Reading a nanobody interface on 7,8-dihydroneopterin aldolase

The surface this nanobody covers on 7,8-dihydroneopterin aldolase, from Actinomycetes, consists mainly of a helix, the loop after it and a neighbouring strand. Small nonpolar side chains lie there among arginines and glutamates. All structures here are modelled, and every effect on binding comes from computation rather than experiment.

Target sequence: MSRPLVADLISLTGLRVRAHHGVYPQERERGQEFVIDIVMHCDTTAAARCDNLAHTIDYVRVTREVVAIAAGEPVNLIETLAERIARRVLAQDFVDKVDVTVHKPGADVGASVDDVCVTIHRERATSG

Starting nanobody: EVQLVESGGGLVQPGGSLTLSCAASGSLFGVFFDAWYRQAPGKKRELVAGIDKDGKADYADSVKGRFTISRDNAKNSVYLQMNSLRAEDTAVYYCAVITYRQEYSIHWGQGTLVTVSS

Co-folded model of the target and the binder:
């Protein structure tokens, strides 16, 4: 009998990146700000019991890799960017599931909005 | 203003080795991360390797064990040692520096071509 566990969360919030994602020529030429939020689902019990960095997510490394993706090759859709970020975060040790939000506050949608964003939820593929 | 100049690209046979160099000039404020990206024909530019201020390196799965990134702070230079090269490693390789002031930003080099062919 299995019992669902409520996972612990480690969050990186407000990673601000200047990048050139989008389909419009001015977006590709001028760039704009994107903001990335990452919520990593994990189990923090062992790290807290032993007070040991070796048993938890290396969120400095996660930050480095997320920024490198977000600043990298432009993509057309923020959904695509979110997917690539999620894949890279799930490759890190101790990350069971990830929620990725990509904000595009400068998006021109033909109306006055405060933000356009996408949130995706992904989990580590099971072996076997 | 940061200027990045790559060198060391060229034609090499499968199984061979190359060392890419990236020399940075100008002001380097807020350096967060040094990186190498590559773009194969018809493909998107992808991160290959990165190194932080403490010398901790990370690699794409496709190159792990074959490529090594390093940095010489005295020469303001970043290197990519590429061993056991394969045809799929053929790409334009770009040096990049990621900085932070109020937001993360990337600065690109011009690229150097690596061709792996018999």
């Amino acid at each position: 009998m299995s019992r669902p566990l409520v996972a612990d969360l480690i969050s990186l919030t407000g990673l601000r990146v200047r990048a050139h994602h989008g389909v419009y020529p001015q977006e590709r030429e001028r760039g704009q700000e994107f903001v990335i939020d990452i919520v990593m689902h994990c189990d923090t019990t062992a790290a807290a019991r032993c007070d040991n960095l070796a048993h938890t997510i290396d969120y400095v490394r996660v930050t480095r890799e997320v920024v490198a993706i977000a600043a990298g090759e432009p993509v057309n859709l923020i959904e695509t960017l979110a997917e690539r970020i999620a894949r890279r975060v799930l490759a890190q040790d101790f990350v069971d599931k990830v929620d990725v939000t990509v904000h595009k506050p400068g998006a021109d949608v033909g109306a006055s909005v405060d933000d356009v964003c996408v949130t995706i939820h992904r989990e580590r593929a099971t072996s076997g | 203003e940061v200027q990045l100049v790559e060198s060391g690209g060229g034609l090499v046979q499968p199984g061979g080795s190359l060392t890419l160099s990236c020399a940075a000039s100008g002001s380097l404020f807020g350096v967060f991360f040094d990186a190498w990206y590559r773009q194969a024909p018809g493909k998107k530019r992808e991160l290959v390797a990165g190194i932080d201020k403490d010398g901790k390196a990370d690699y794409a799965d496709s190159v792990k064990g074959r490529f090594t990134i390093s940095r010489d702070n005295a020469k303001n230079s970043v290197y990519l040692q590429m061993n056991s090269l394969r045809a799929e490693d053929t790409a334009v390789y770009y040096c990049a520096v990621i900085t932070y002031r109020q937001e993360y930003s990337i600065h690109w080099g011009q690229g150097t071509l690596v061709t792996v062919s018999s």

Residues are numbered sequentially along each chain, without an antibody scheme. Each design is made from, and compared with, the best one so far, called the template.

What does Y104->I do in the binder's CDR3?

Result: It ranks far worse. Y104 makes backbone-to-backbone hydrogen bonds with target R16 and R18 and rests against target V17 and V67. With isoleucine, the binder cannot be placed reliably. A shorter, branched side chain may be a poor substitute for a ring between strand and helix.

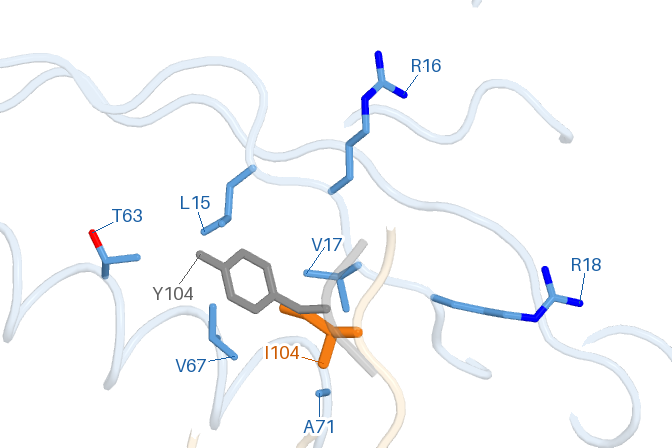
Y104->I, with the old side chain gray, the new one orange and target residues, including R16, V17, R18 and V67, blue. The close-ups each come from a single predicted structure, whose polar contacts are dashed; some don't hold up in repeat predictions, and the text doesn't count them.

How does F33->L/Y104->F, spanning CDR1 and CDR3, compare?

Result: The predicted loss is large. In the template, F33 lies against target R64 while Y104 holds the strand. The variant, lacking one ring and one hydroxyl group, has no dependable modelled position, and neither mutation can be blamed separately.

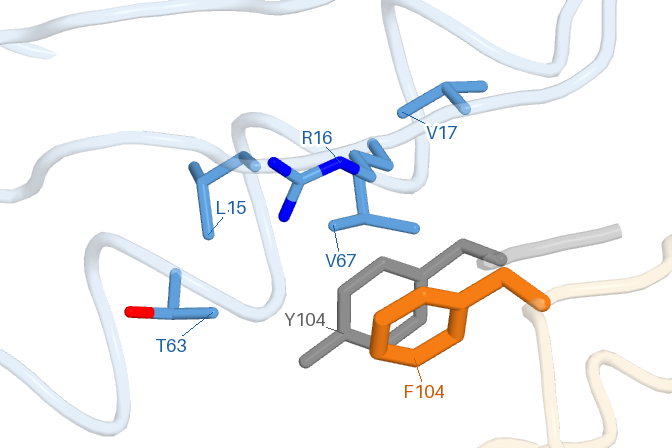
Y104->F beside target L15, R16, V17, T63 and V67.

What about D58->K/I106->Y, in CDR2 and CDR3?

Result: This design ranks far worse. Binder D58 forms salt bridges with target R61 and R64, and I106 meets target A71. The new contacts are uncertain. Lysine could be repelled by the arginines, tyrosine could be too bulky beside the alanine, or both.

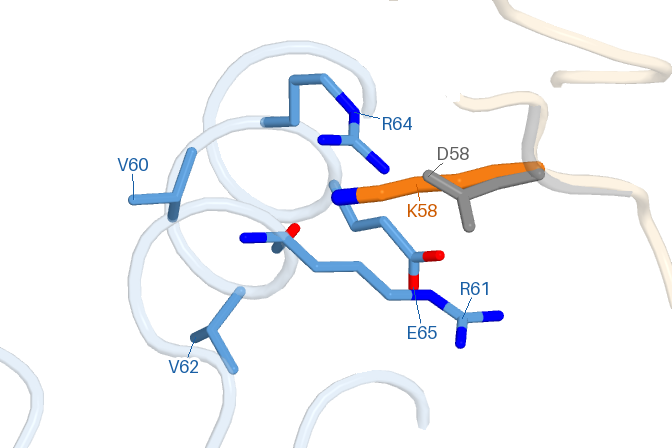
Binder D58->K near target R61, R64 and E65.

What happens when two CDR2 aspartates change together, in D52->Y/D58->Q?

Result: The pair is predicted to be very harmful. Both aspartates form salt bridges with target R64, and binder D58 also reaches target R61. No convincing complex emerges with the neutral replacements, which suggests that these arginines need some negative charge opposite them.

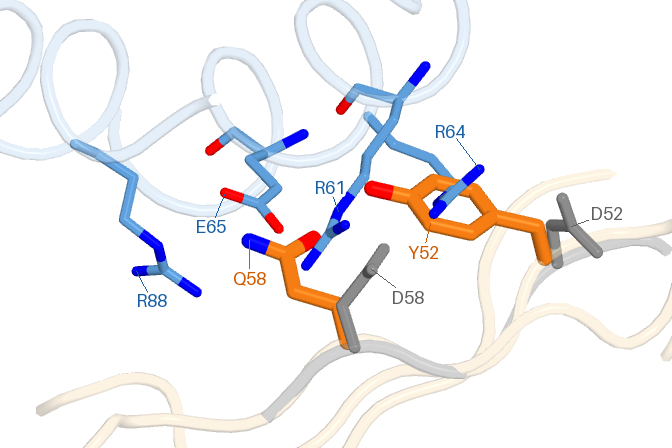
Binder D52->Y/D58->Q with target R61, R64, E65 and R88.

How does K56->L/Y59->H, also in CDR2, fare?

Result: It ranks about the same and is not kept. Binder K56 only grazes the target's D58, R61 and R64, and L56 has no lasting partner. Neither tyrosine nor histidine at 59 holds a contact, so there seems little to lose.

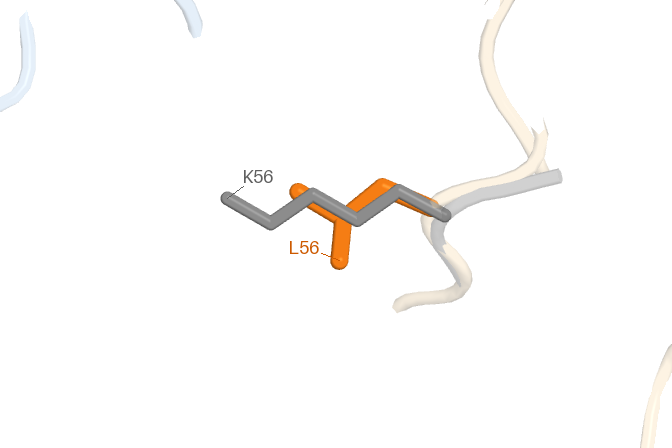
K56->L, with no target residue near enough to be drawn.

What follows from placing an acid in CDR1 with F32->E?

Result: A large predicted loss follows. F32 lies against target R64, and with glutamate the binder's placement becomes uncertain. Arginine offers a flat head and a hydrocarbon stem as well as a charge, and here those probably favor a ring over an acid.

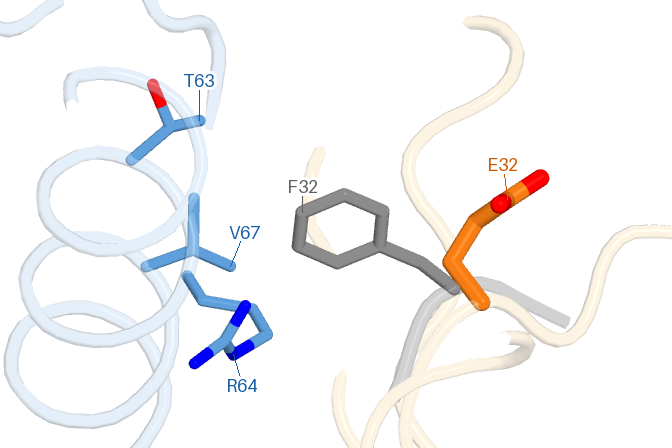
F32->E near target T63, R64 and V67.

What does D58->R do on its own?

Result: It ranks worse. The aspartate that paired with target R61 and R64 is gone, and the model settles on no clear arrangement. Repulsion between arginines is a plausible cause, even though target E65 is nearby as a possible partner.

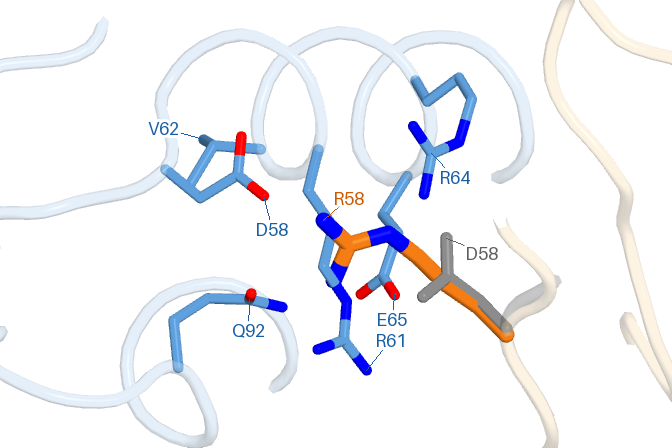
Binder D58->R among target residues including R61, R64 and E65.

How does the interface respond to Y104->E?

Result: The mutation is predicted to be very harmful. Tyrosine covers target V17 and V67, whereas the glutamate variant cannot be positioned with confidence. Burying a charge against two valines would probably be costly.

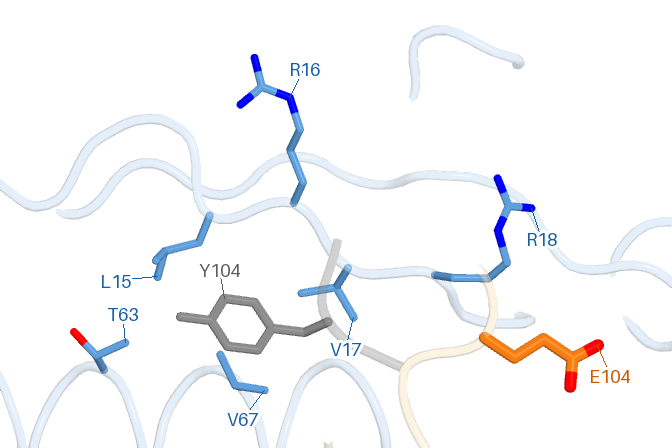
Y104->E with target residues including R16, V17, R18 and V67.

What comes of removing a CDR3 side chain with Q102->G?

Result: It brings a predicted gain and becomes the template. Glutamine and glycine both merely brush target R16, so the contacts do not explain the gain. Glycine's backbone freedom may help neighbouring E103 and Y104 settle against the target strand.

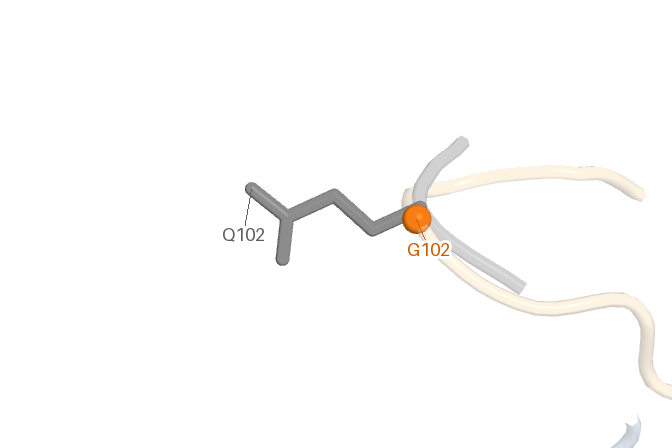
Q102->G, with no target residue close enough to appear.

With G102 in place, what does K56->N do?

Result: The design ranks better, and N56 is carried forward. In the template, K56 forms a salt bridge with the target's D58 but also sits near the positive target R64. Asparagine gives up the bridge and touches R64 only lightly. Relief of repulsion may contribute, although removing this charge in K56->L/Y59->H brought no gain on the earlier template.

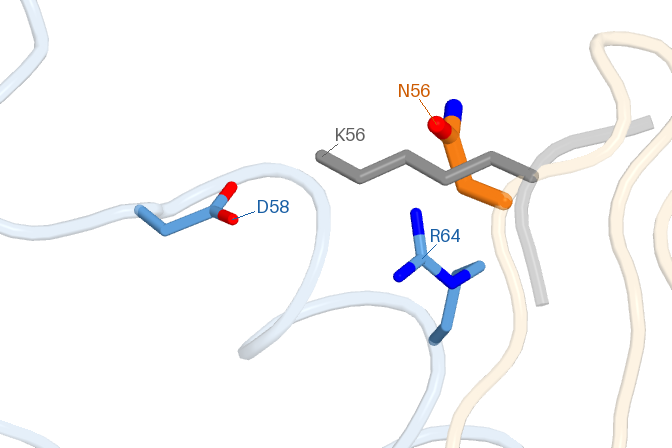
K56->N near the target's D58 and R64.

What if two acids change length, in D58->E/E103->D?

Result: This is a predicted loss. Binder E58 keeps the salt bridge to target R64 but not to R61. D103 lies against target R16, V17 and R18, yet lacks the bridge that E103 made to R18. Elsewhere, binder F32 loses contact with target V67, and binder Y37 loses its hydrogen bond to the backbone of target A68. Charge is unchanged, so reach probably matters at one or both positions.

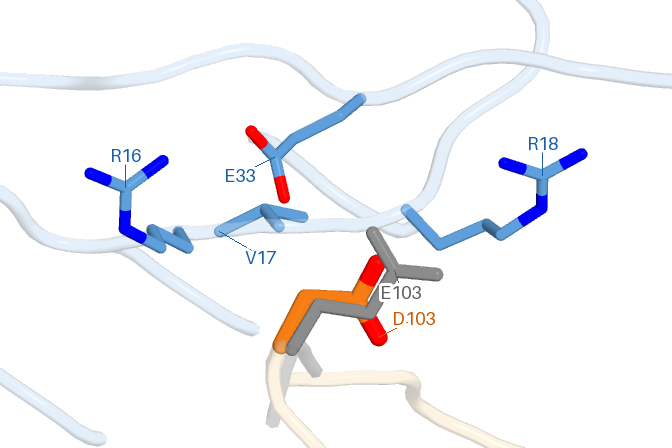
E103->D beside target R16, V17, R18 and E33.

How does F33->L/D34->R in CDR1 compare?

Result: The pair is predicted to be helpful, and both mutations join the template. F33 rested on target R64, whereas L33 only skims R64 and A68. Position 34 has no steady partner before or after, and binder D58 stops packing against target R61 while keeping the salt bridge. These contacts do not account for the gain, and neither mutation can take the credit alone.

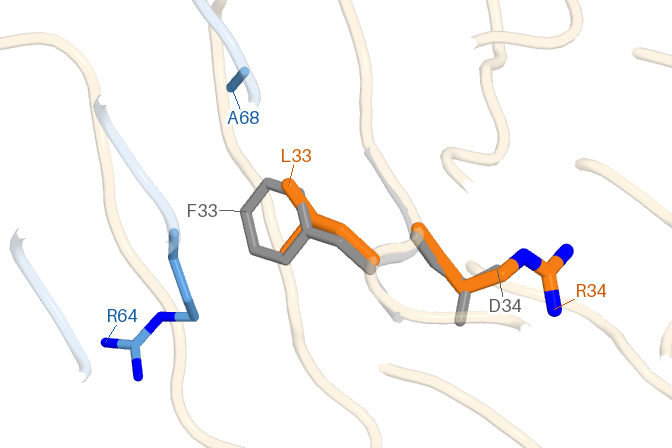
F33->L/D34->R with target R64 and A68.

What does Y104->I do on this template?

Result: It again ranks far worse. This time I104 retains the backbone hydrogen bonds to target R16 and R18 and the contacts with V17 and V67, while binder R45 loses its salt bridge to target E73. Touching the same residues need not mean fitting equally well, and a ring may fill this space more fully.

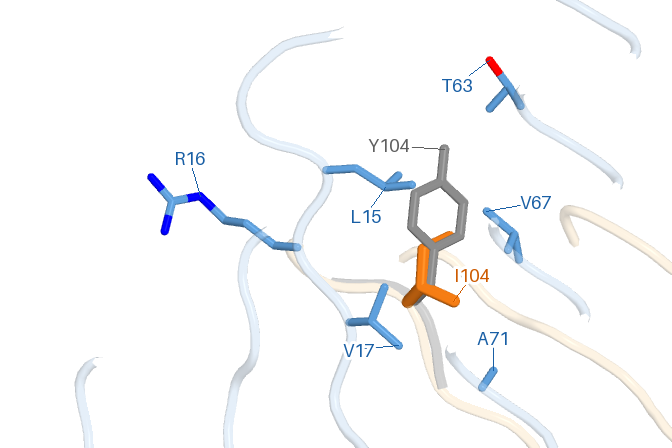
Y104->I among target residues including R16, V17, V67 and A71.

What is the effect of I98->W/Y104->E, both in CDR3?

Result: The predicted loss is large. I98 sits against target V67 and A68, and Y104 shares V67, but the variant yields no trustworthy complex. Tryptophan may crowd the helix, though Y104->E alone ranked far worse earlier and could be explanation enough.

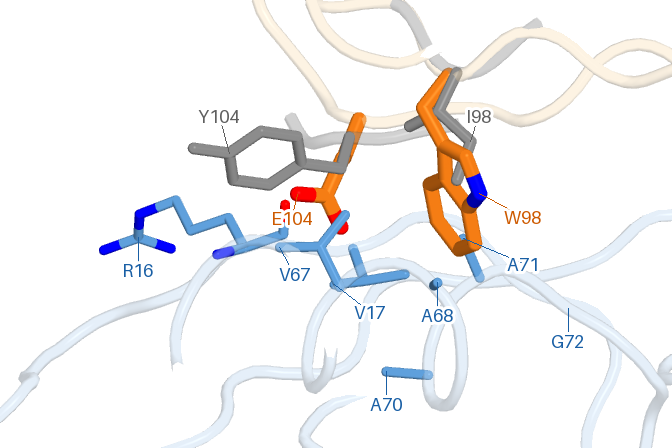
I98->W/Y104->E near target residues including V17, V67, A68 and A71.

How does leucine compare with tyrosine, in Y104->L?

Result: It ranks far worse. Tyrosine's hold on the target strand and V67 gives way to an uncertain placement. Leucine is nonpolar and lacks isoleucine's branch next to the backbone, so the shared shortcoming is more likely the missing ring.

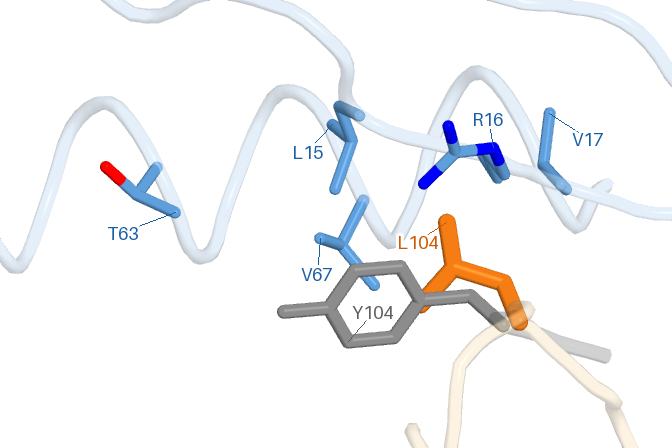
Y104->L beside target L15, R16, V17, T63 and V67.

What happens with D58->Q/Y104->F?

Result: The pair is predicted to be harmless, ranking about the same, and the template stays. F104 keeps the backbone hydrogen bonds to target R16 and R18 and the packing against V17 and V67, suggesting that the hydroxyl is dispensable. Binder Q58 trades the aspartate's salt bridges for a hydrogen bond and packing with target R64. This design contains both L33 and F104, which together ranked far worse in the starting nanobody, so their effect appears to depend on the surrounding sequence.

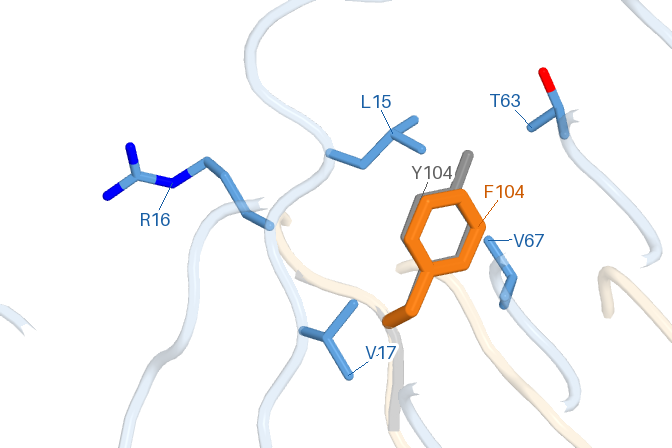
Y104->F with target L15, R16, V17, T63 and V67.

The best design overall carries F33->L/D34->R/K56->N/Q102->G and ranks far better than the start, with a confidently predicted interface.

Final nanobody: EVQLVESGGGLVQPGGSLTLSCAASGSLFGVFLRAWYRQAPGKKRELVAGIDKDGNADYADSVKGRFTISRDNAKNSVYLQMNSLRAEDTAVYYCAVITYRGEYSIHWGQGTLVTVSS

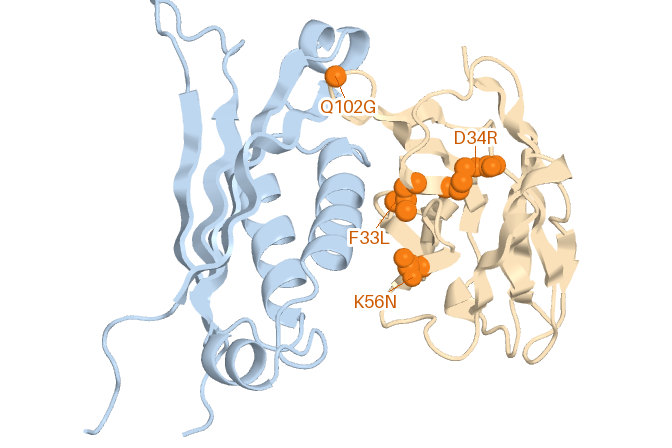
The whole final complex, with the target pale blue, the binder pale orange and side chains that differ from the start as orange spheres.

The predictions favor a binder that pairs its CDR3 backbone with target R16 and R18 and places an aromatic ring at 104 against target V17 and V67. Tyrosine serves, as does phenylalanine in one setting. Beside it, a glutamate at 103 reaches target R18.

Along the helix, they favor a ring at binder 32 against target R64 and V67, with aspartates at 52 and 58 facing the arginines, although glutamine at 58 is tolerated in a design that retains D52. Binder I98 and I106 cover target V67, A68 and A71. The framework adds contacts that no mutation tested, with binder Y37 and L47 meeting target A68, W108 meeting G72, and R45 pairing with E73.

The predictions disfavor aliphatic or acidic residues at binder 104, an acid at 32, a positive charge at 58, and the paired changes that remove the acids at 52 and 58 or resize those at 58 and 103. The predicted gains come from the margins of the interface, with glycine at 102, asparagine at 56 and the L33/R34 pair, while the central contacts stay in place.